# Editing an antibody against a Candidatus Arthromitus protein

The target is a ubiquitin-like domain-containing protein from unclassified Candidatus Arthromitus.

Target sequence: MVYIQVCIPEKNRIYDFKISTQLNIATLKSLILEAVYNVKYDNEFIRENYLFLSFNDNKKLEDDLTIDDYAIHNGEKFLLI

Starting antibody Fv, numbered sequentially along each chain: VH: EVKLLESGPGLVQPSQTLSLTCTVSGFSLTDYGVSWVRQPPGKGLEWIAAITRSGRTFYNSALKSRLSINRDTSKSQVFLKMNSLQTEDTAIYFCTRIQGTSAFEYWGPGTMVTVSS VL: DIQMTQSPPSLSASLGDKVTITCQASQDIDGWVAWYQQKPGKAPRQLIRYSSFRELGTPSRFSGSGSGRDFSFSISNVASEDIASYYCLQSYDGYTFGAGTKLEIK

Structure prediction before any mutation:
């Protein structure tokens, strides 16, 4: 499990998540979208319209890679845009 | 500065194939998807097709059998092809950028397509 | 496909009125509705996203509300520059515009 912060500029808010390190980025986006926007977990149409970026360098995280693949640390901050 | 610009043939004949190009700047097609929306003269807006940042395609089901959307990300271009044109396909065609809450915040100025024999 | 039933098809208002336009979705789409203003000869302008969030630069007299299937868009203190056609858009599964509402000032 890892703790992350996700900034969603269109909501002007930062959300805290506790997540499994085995999740891929696509699944992580689905969980965030369900929690914030009540989007059904399996709605790929909506998920396709969001980027998940590292907050500090704006590097795009790829949907097929996992939290472990990126060596994400507790408290690391991201953007969903 | 985000910009989208449509280009197309203007006048086409029934039964021919429409080919439209949306040229974008200020963003990468690998970061944001693009959609096509049309509006017949004096009528409402109709969504046609979209291609997502990953290259997945979605179509208006009523038009799907006649449509193809694709892109060349290295040229910042999105292409719309519509077969078997009819006069009812006469419209202004807009391209838009898909963003965030799946809304169309950025629009091109549109290009008029007239289907007339 | 998701249908969006927009009403009324036209509206006539006096300056300073409050007007309300509605859209009903054929299924539950949570809050995935946007509202557009289109003036003649121009591309549409997005005013509201996700049911109720005003875009940057949208005057506060424009508001949206609703969730599930029933959505409303209101203009308080209608001004002459609000003469336009207005459209809802669902973006939950594919995209569907409502048929539009033409606002005129009497």
């Amino acid at each position: 499990m890892v703790y992350i912060q996700v900034c969603i500029p269109e909501k002007n808010r930062i959300y805290d998540f506790k997540i499994s390190t085995q999740l891929n980025i696509a699944t992580l986006k689905s969980l965030i979208l369900e929690a914030v926007y009540n989007v059904k977990y399996d709605n790929e149409f909506i998920r396709e319209n969001y980027l998940f970026l590292s907050f500090n360098d704006n590097k795009k995280l790829e949907d097929d890679l996992t939290i472990d693949d990126y060596a994400i640390h507790n408290g690391e901050k991201f953007l969903l845009i | 500065e985000v910009k989208l610009l449509e280009s197309g043939p203007g006048l086409v004949q029934p039964s021919q194939t429409l080919s439209l190009t949306c040229t974008v700047s200020g963003f990468s097609l690998t970061d944001y998807g693009v959609s096509w929306v049309r509006q017949p003269p004096g009528k409402g807006l109709e969504w046609i097709a979209a291609i997502t940042r990953s290259g997945r395609t979605f179509y208006n089901s009523a038009l799907k059998s006649r449509l193809s959307i694709n892109r060349d990300t290295s040229k910042s271009q999105v292409f719309l092809k519509m077969n078997s044109l009819q006069t009812e396909d006469t419209a202004i065609y807009f391209c838009t950028r898909i963003q965030g809450t799946s809304a169309f915040e950025y629009w091109g100025p549109g290009t008029m397509v007239t289907v007339s024999s | 496909d998701i249908q969006m039933t927009q009403s009324p098809p036209s509206l006539s208002a006096s300056l300073g009125d409050k007007v309300t336009i509605t859209c009903q979705a054929s299924q539950d789409i949570d809050g995935w509705v946007a509202w557009y203003q289109q003036k003649p000869g121009k591309a549409p302008r997005q005013l509201i996203r996700y049911s109720s969030f005003r875009e940057l630069g949208t005057p506060s007299r424009f508001s949206g509300s609703g969730s599930g299937r029933d959505f409303s868009f209101s203009i308080s203190n209608v001004a002459s520059e609000d003469i336009a056609s207005y459209y809802c858009l669902q973006s939950y599964d594919g995209y569907t515009f409502g048929a539009g509402t033409k606002l005129e000032i009497k």

Every structure and binding outcome here is predicted from a modeled interface rather than measured.

## Trial 1

Is heavy S54H predicted to compromise recognition of the target?

Yes, recognition suffers. Heavy Ser54 in CDR-H2 hydrogen-bonds to target Glu48, while the histidine variant cannot be placed reliably. The ring may be too bulky here. The starting design remains the current lead.

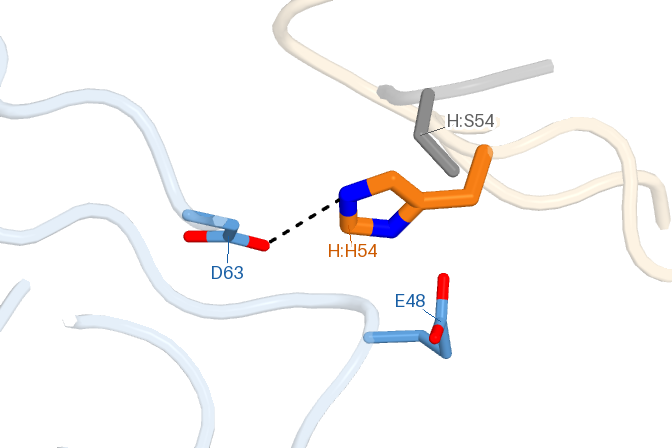
Heavy S54H near target Glu48 and Asp63, with the old side chain gray, the new one orange and target residues blue. Only one of the repeated predictions is pictured each time, with dashes for its possible hydrogen bonds; only those that persist from model to model count as bonds in the text.

## Trial 2

Is the variant with heavy I98H and light G94P a stronger binder?

Yes, it is predicted to be stronger, and it becomes the current lead. In CDR-H3, histidine replaces packing against target Asn49 with a hydrogen bond, though light Tyr95 loses its own bond to that residue. In CDR-L3, proline rests against target Phe45, which glycine only grazes. Both pairings make chemical sense, and either could supply the gain.

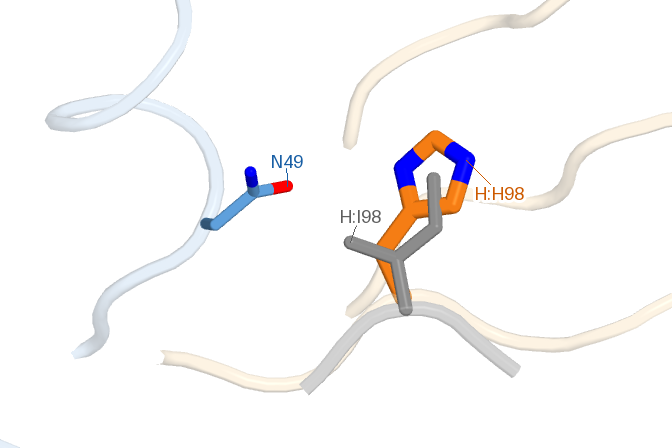
Heavy I98H beside target Asn49.

## Trial 3

True or false: heavy R56K with light D30V, E55S and D93N would boost predicted affinity.

True, it rises, and all four edits carry forward. In CDR-H2, heavy Arg56 forms a salt bridge with target Glu44, whereas lysine pairs with both Glu44 and Glu48, despite target Arg47 nearby. The light edits remove negative charges that make little or no contact, which may suit an acidic target. No single edit can be credited.

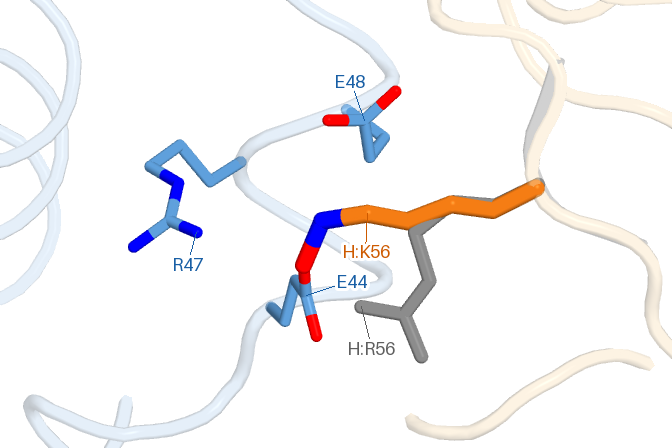
Heavy R56K with target Glu44, Arg47 and Glu48.

## Trial 4

Would the heavy F58E variant be expected to bind less well than the current lead?

Yes, far less well, so it is dropped. Heavy Phe58 in CDR-H2 lies against target Phe45, and with glutamate no dependable binding mode emerges. A charged side chain is probably a poor substitute for that aromatic partner.

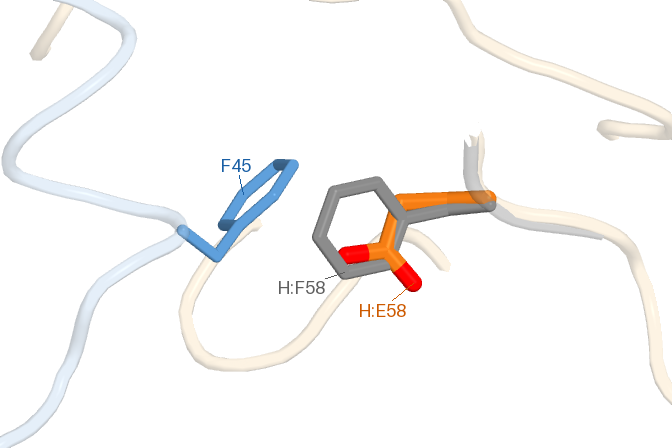
Heavy F58E near target Phe45, with the variant laid onto the earlier design's pose.

## Trial 5

Do light W32Y and P94N compromise predicted recognition?

Yes, and neither is kept. Light Trp32 in CDR-L1 spans target Tyr37, Val39, Ile46 and Tyr50. Tyrosine hydrogen-bonds to target Tyr50 but no longer reaches Tyr37, while light Asn94 largely gives up proline's contact with target Phe45. Reduced hydrophobic coverage may outweigh the new bond.

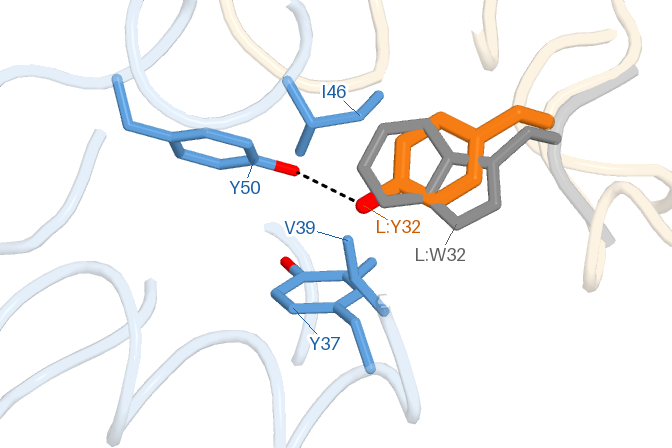
Light W32Y among target Tyr37, Val39, Ile46 and Tyr50.

## Trial 6

Is the variant with heavy G100Y and light P94L predicted to bind more strongly?

No, it is much weaker and is set aside. Heavy Gly100 in CDR-H3 makes a backbone hydrogen bond with target Asn49; tyrosine instead presses against target Glu10, Tyr50 and Ile81. Light Leu94 still meets target Phe45. Elsewhere, heavy Asp31 and Thr52 lose contacts, suggesting that added bulk shifts the antibody.

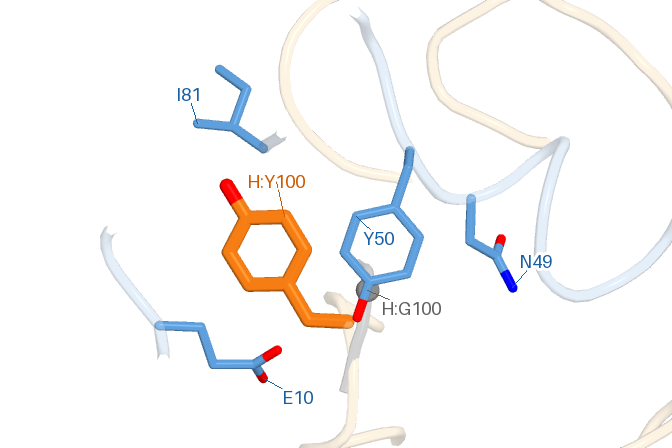
Heavy G100Y with target Glu10, Asn49, Tyr50 and Ile81.

## Trial 7

True or false: light R49P with P94D would raise predicted affinity.

False; it falls sharply, and the current lead stands. Light Arg49, a framework residue, hydrogen-bonds to the backbone of target Glu10, which proline cannot do. Light Asp94 scarcely reaches target Phe45, and its charge likely suits that ring poorly. Either loss could matter.

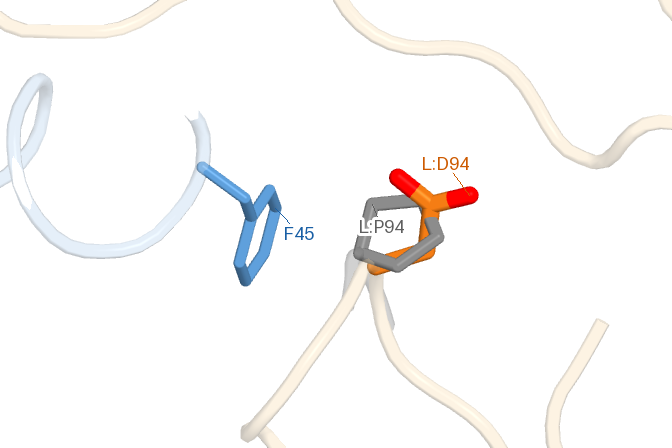
Light P94D near target Phe45.

## Trial 8

Would heavy G100V with light W32L, R49T and Y50E bind less well than the current lead?

Yes, far less well in the model, so none is retained. Heavy Val100 trades glycine's backbone bond for packing on target Asn49 and Tyr50. Light Leu32 only brushes target Ile46, light Thr49 loses target Glu10, and light Glu50 in CDR-L2 loses target Tyr37. Removing two aromatic side chains plausibly contributes.

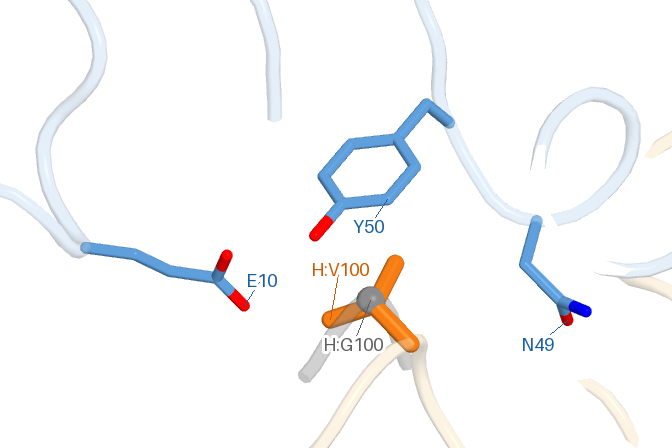
Heavy G100V with target Glu10, Asn49 and Tyr50.

## Trial 9

Are heavy T30S and F58V expected to compromise recognition?

Yes, severely, and both are discarded. Heavy Thr30 in CDR-H1 hydrogen-bonds to target Lys60, and heavy Phe58 covers target Phe45. The variant has no reliable placement. Trial 4 makes the missing ring the likelier cause, although T30S is not tested alone.

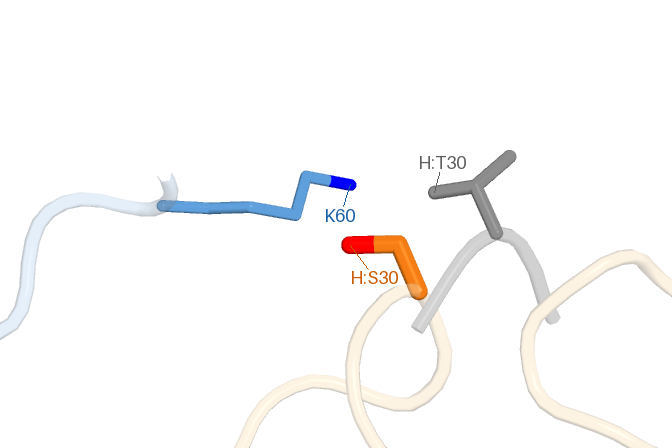
Heavy T30S beside target Lys60.

## Trial 10

Is the variant with heavy G100W and T101Y plus light W32M and R49Y a stronger binder?

No, it is predicted to be far weaker and is not kept. Heavy Trp100 occupies the target patch that light Trp32 covers in the current lead, while light Met32 and Tyr49 make no lasting contact. Heavy Tyr101 keeps threonine's packing but loses its hydrogen bonds to target Glu10 and Tyr50. Heavy Asp31 and Thr52 again lose contacts, so filling the patch from CDR-H3 may displace neighboring loops.

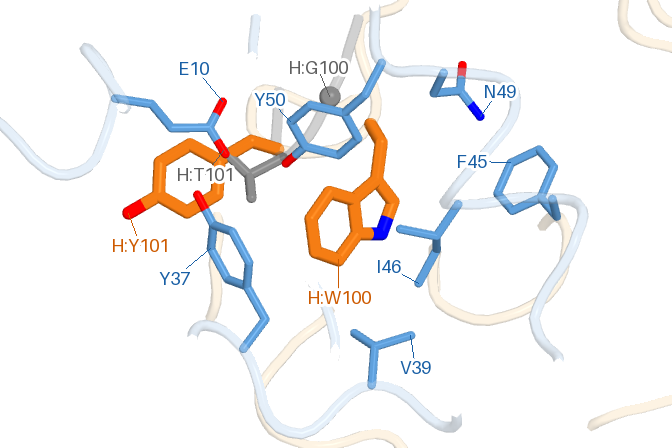
Heavy G100W and T101Y with target Glu10, Tyr37, Val39, Phe45, Ile46, Asn49 and Tyr50.

## Trial 11

True or false: heavy F104L would boost predicted affinity.

True, it goes up, making this the current lead. Neither residue at this CDR-H3 position steadily touches the target, but heavy His98 gains packing against target Phe45 and Asn49. The effect appears indirect, perhaps because leucine lets the loop settle differently.

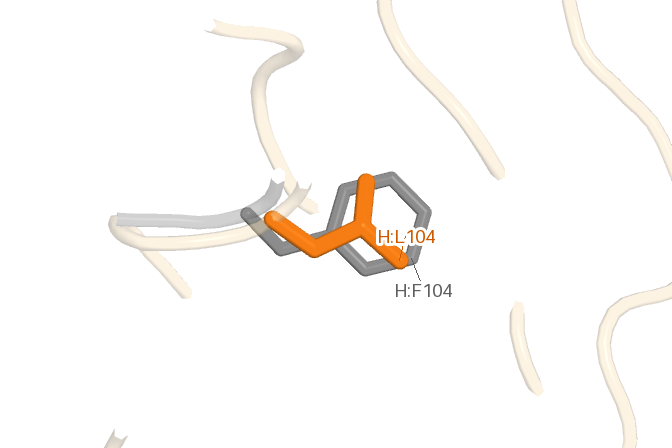
Heavy F104L, with no target residue close enough to be drawn.

## Trial 12

Would heavy S54G, F58T and T101V with light Y95D be expected to bind less well than the current lead?

Yes, much less well, and they are dropped. The edits remove the hydroxyls that bond to target Glu48 and Glu10, along with two rings that meet target Phe45. No trustworthy complex emerges, and the losses cannot be separated.

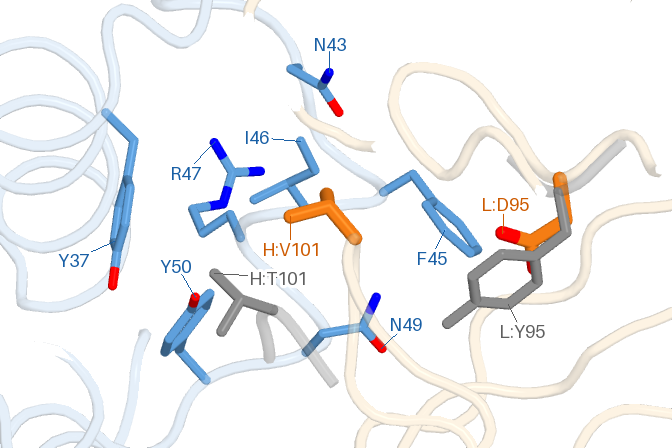
Heavy T101V and light Y95D, laid onto the earlier design's pose, near target residues including Tyr37, Phe45, Asn49 and Tyr50.

## Trial 13

Do heavy Y32M and T52Y compromise predicted recognition?

Yes, badly; the current lead stays. Heavy Tyr32 in CDR-H1 rests on target Leu51, and heavy Thr52 in CDR-H2 hydrogen-bonds to target Glu48. The variant's position is uncertain, but tyrosine may crowd a site that suits threonine.

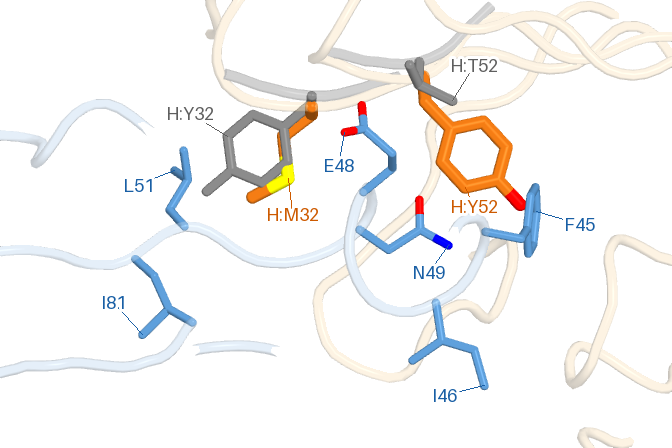
Heavy Y32M and T52Y, laid onto the earlier design's pose, near target residues including Glu48, Asn49 and Leu51.

## Trial 14

Is the variant with heavy Y32D and light Y50T predicted to be a stronger binder?

No, it is far weaker and goes no further. The two tyrosines lie against target Leu51 and Tyr37, respectively, and neither replacement holds a contact. Short polar side chains probably cannot cover these surfaces. Heavy His98 also loses its packing.

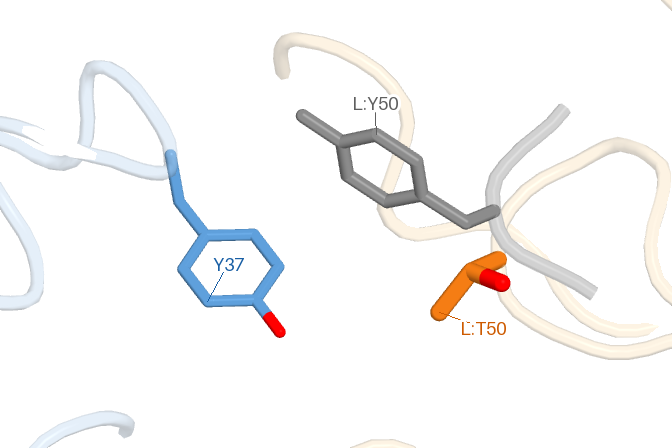
Light Y50T near target Tyr37.

## Trial 15

True or false: heavy T101N would increase predicted affinity.

False; it stays about level, so threonine is retained. Asparagine preserves the backbone bonds to target Glu10 and Tyr50, while the side-chain hydrogen bond moves from target Glu10 to Tyr37. Either small polar residue seems to fit.

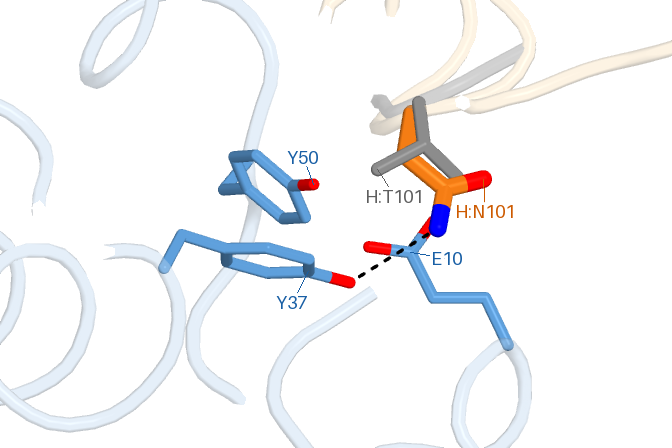
Heavy T101N with target Glu10, Tyr37 and Tyr50.

## Trial 16

Would the heavy D31E variant bind less well than the current lead?

Yes, the prediction is far worse, and aspartate stays. Heavy Asp31 in CDR-H1 packs against target Leu51 and forms a salt bridge with Lys60. Glutamate loses the bridge and only skims Leu51, while heavy Arg53 loses its bridge to target Asp63. With charge unchanged, length is the likely problem.

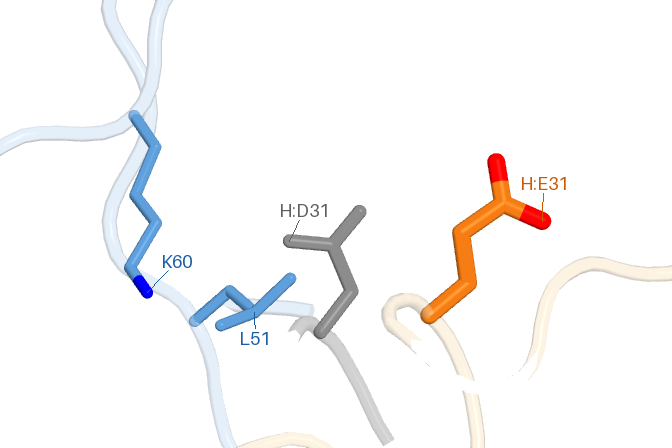
Heavy D31E with target Leu51 and Lys60.

## Trial 17

Is heavy D31E with light R49Q, S91N and Y95R expected to compromise recognition?

Yes, greatly, and none is adopted. The light edits replace the arginine bonded to target Glu10, a CDR-L3 serine with little contact, and a tyrosine against target Phe45. The complex cannot be modeled with confidence. Heavy D31E is costly alone, so the others' effects remain unclear.

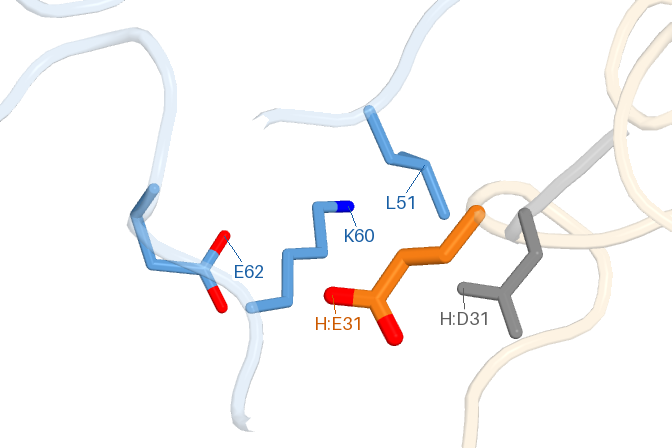
Heavy D31E near target Leu51, Lys60 and Glu62.

## Trial 18

Is the variant with heavy G100I and light N93V a stronger binder?

No, it is predicted to be much weaker and is dropped. Both positions make only glancing contact before and after, which explains little. However, heavy Asp31 loses target Leu51, as in every variant enlarging heavy Gly100, again hinting at displacement.

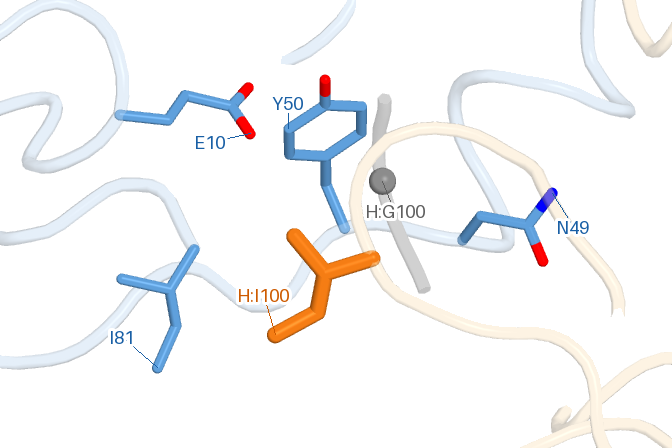
Heavy G100I with target Glu10, Asn49, Tyr50 and Ile81.

## The best design

The design from trial 11 is best overall, with a confidently modeled interface and far better predicted binding than the start. It carries heavy R56K, I98H and F104L with light D30V, E55S, D93N and G94P.

Final sequence: VH: EVKLLESGPGLVQPSQTLSLTCTVSGFSLTDYGVSWVRQPPGKGLEWIAAITRSGKTFYNSALKSRLSINRDTSKSQVFLKMNSLQTEDTAIYFCTRHQGTSALEYWGPGTMVTVSS VL: DIQMTQSPPSLSASLGDKVTITCQASQDIVGWVAWYQQKPGKAPRQLIRYSSFRSLGTPSRFSGSGSGRDFSFSISNVASEDIASYYCLQSYNPYTFGAGTKLEIK

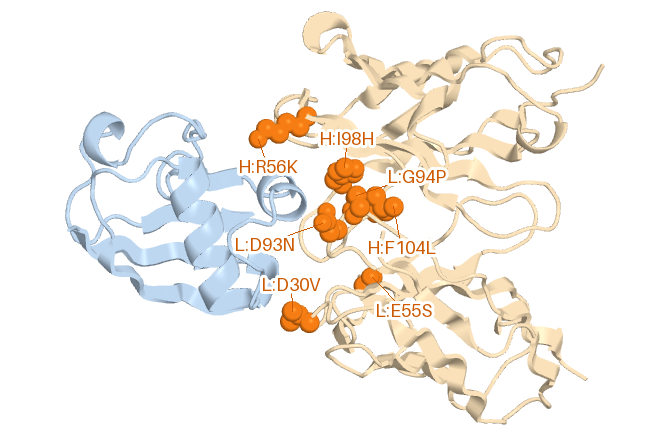
The final complex, with the target pale blue, the binder pale orange and side chains that differ from the start as orange spheres.

## What this target wants

The predictions favor broad nonpolar coverage. Target Phe45, in a helix, is met by heavy Phe58 and His98 and light Pro94 and Tyr95. Light Trp32 spans target Tyr37, Val39, Ile46 and Tyr50, supported by light Tyr50 and Tyr92, while heavy Tyr32 covers target Leu51.

They also favor closely fitted polar partners: short, acidic heavy Asp31 for target Lys60, small hydroxyl-bearing heavy Thr52 and Ser54 for target Glu48, and heavy His98 for target Asn49. Positive heavy Lys56 pairs with target Glu44 and Glu48, and heavy Arg53 with target Asp63. Near target Glu10, light Arg49 supplies a hydrogen bond, and heavy position 101 accepts threonine or asparagine. Behind the interface, leucine is preferred to phenylalanine at heavy 104.

The clearest edits to avoid are heavy S54H, F58E and D31E, each unfavorable alone. On the weaker evidence of combined edits, the predictions also favor keeping heavy Gly100 small, preserving the contacting aromatic rings, and keeping charged side chains away from target Phe45.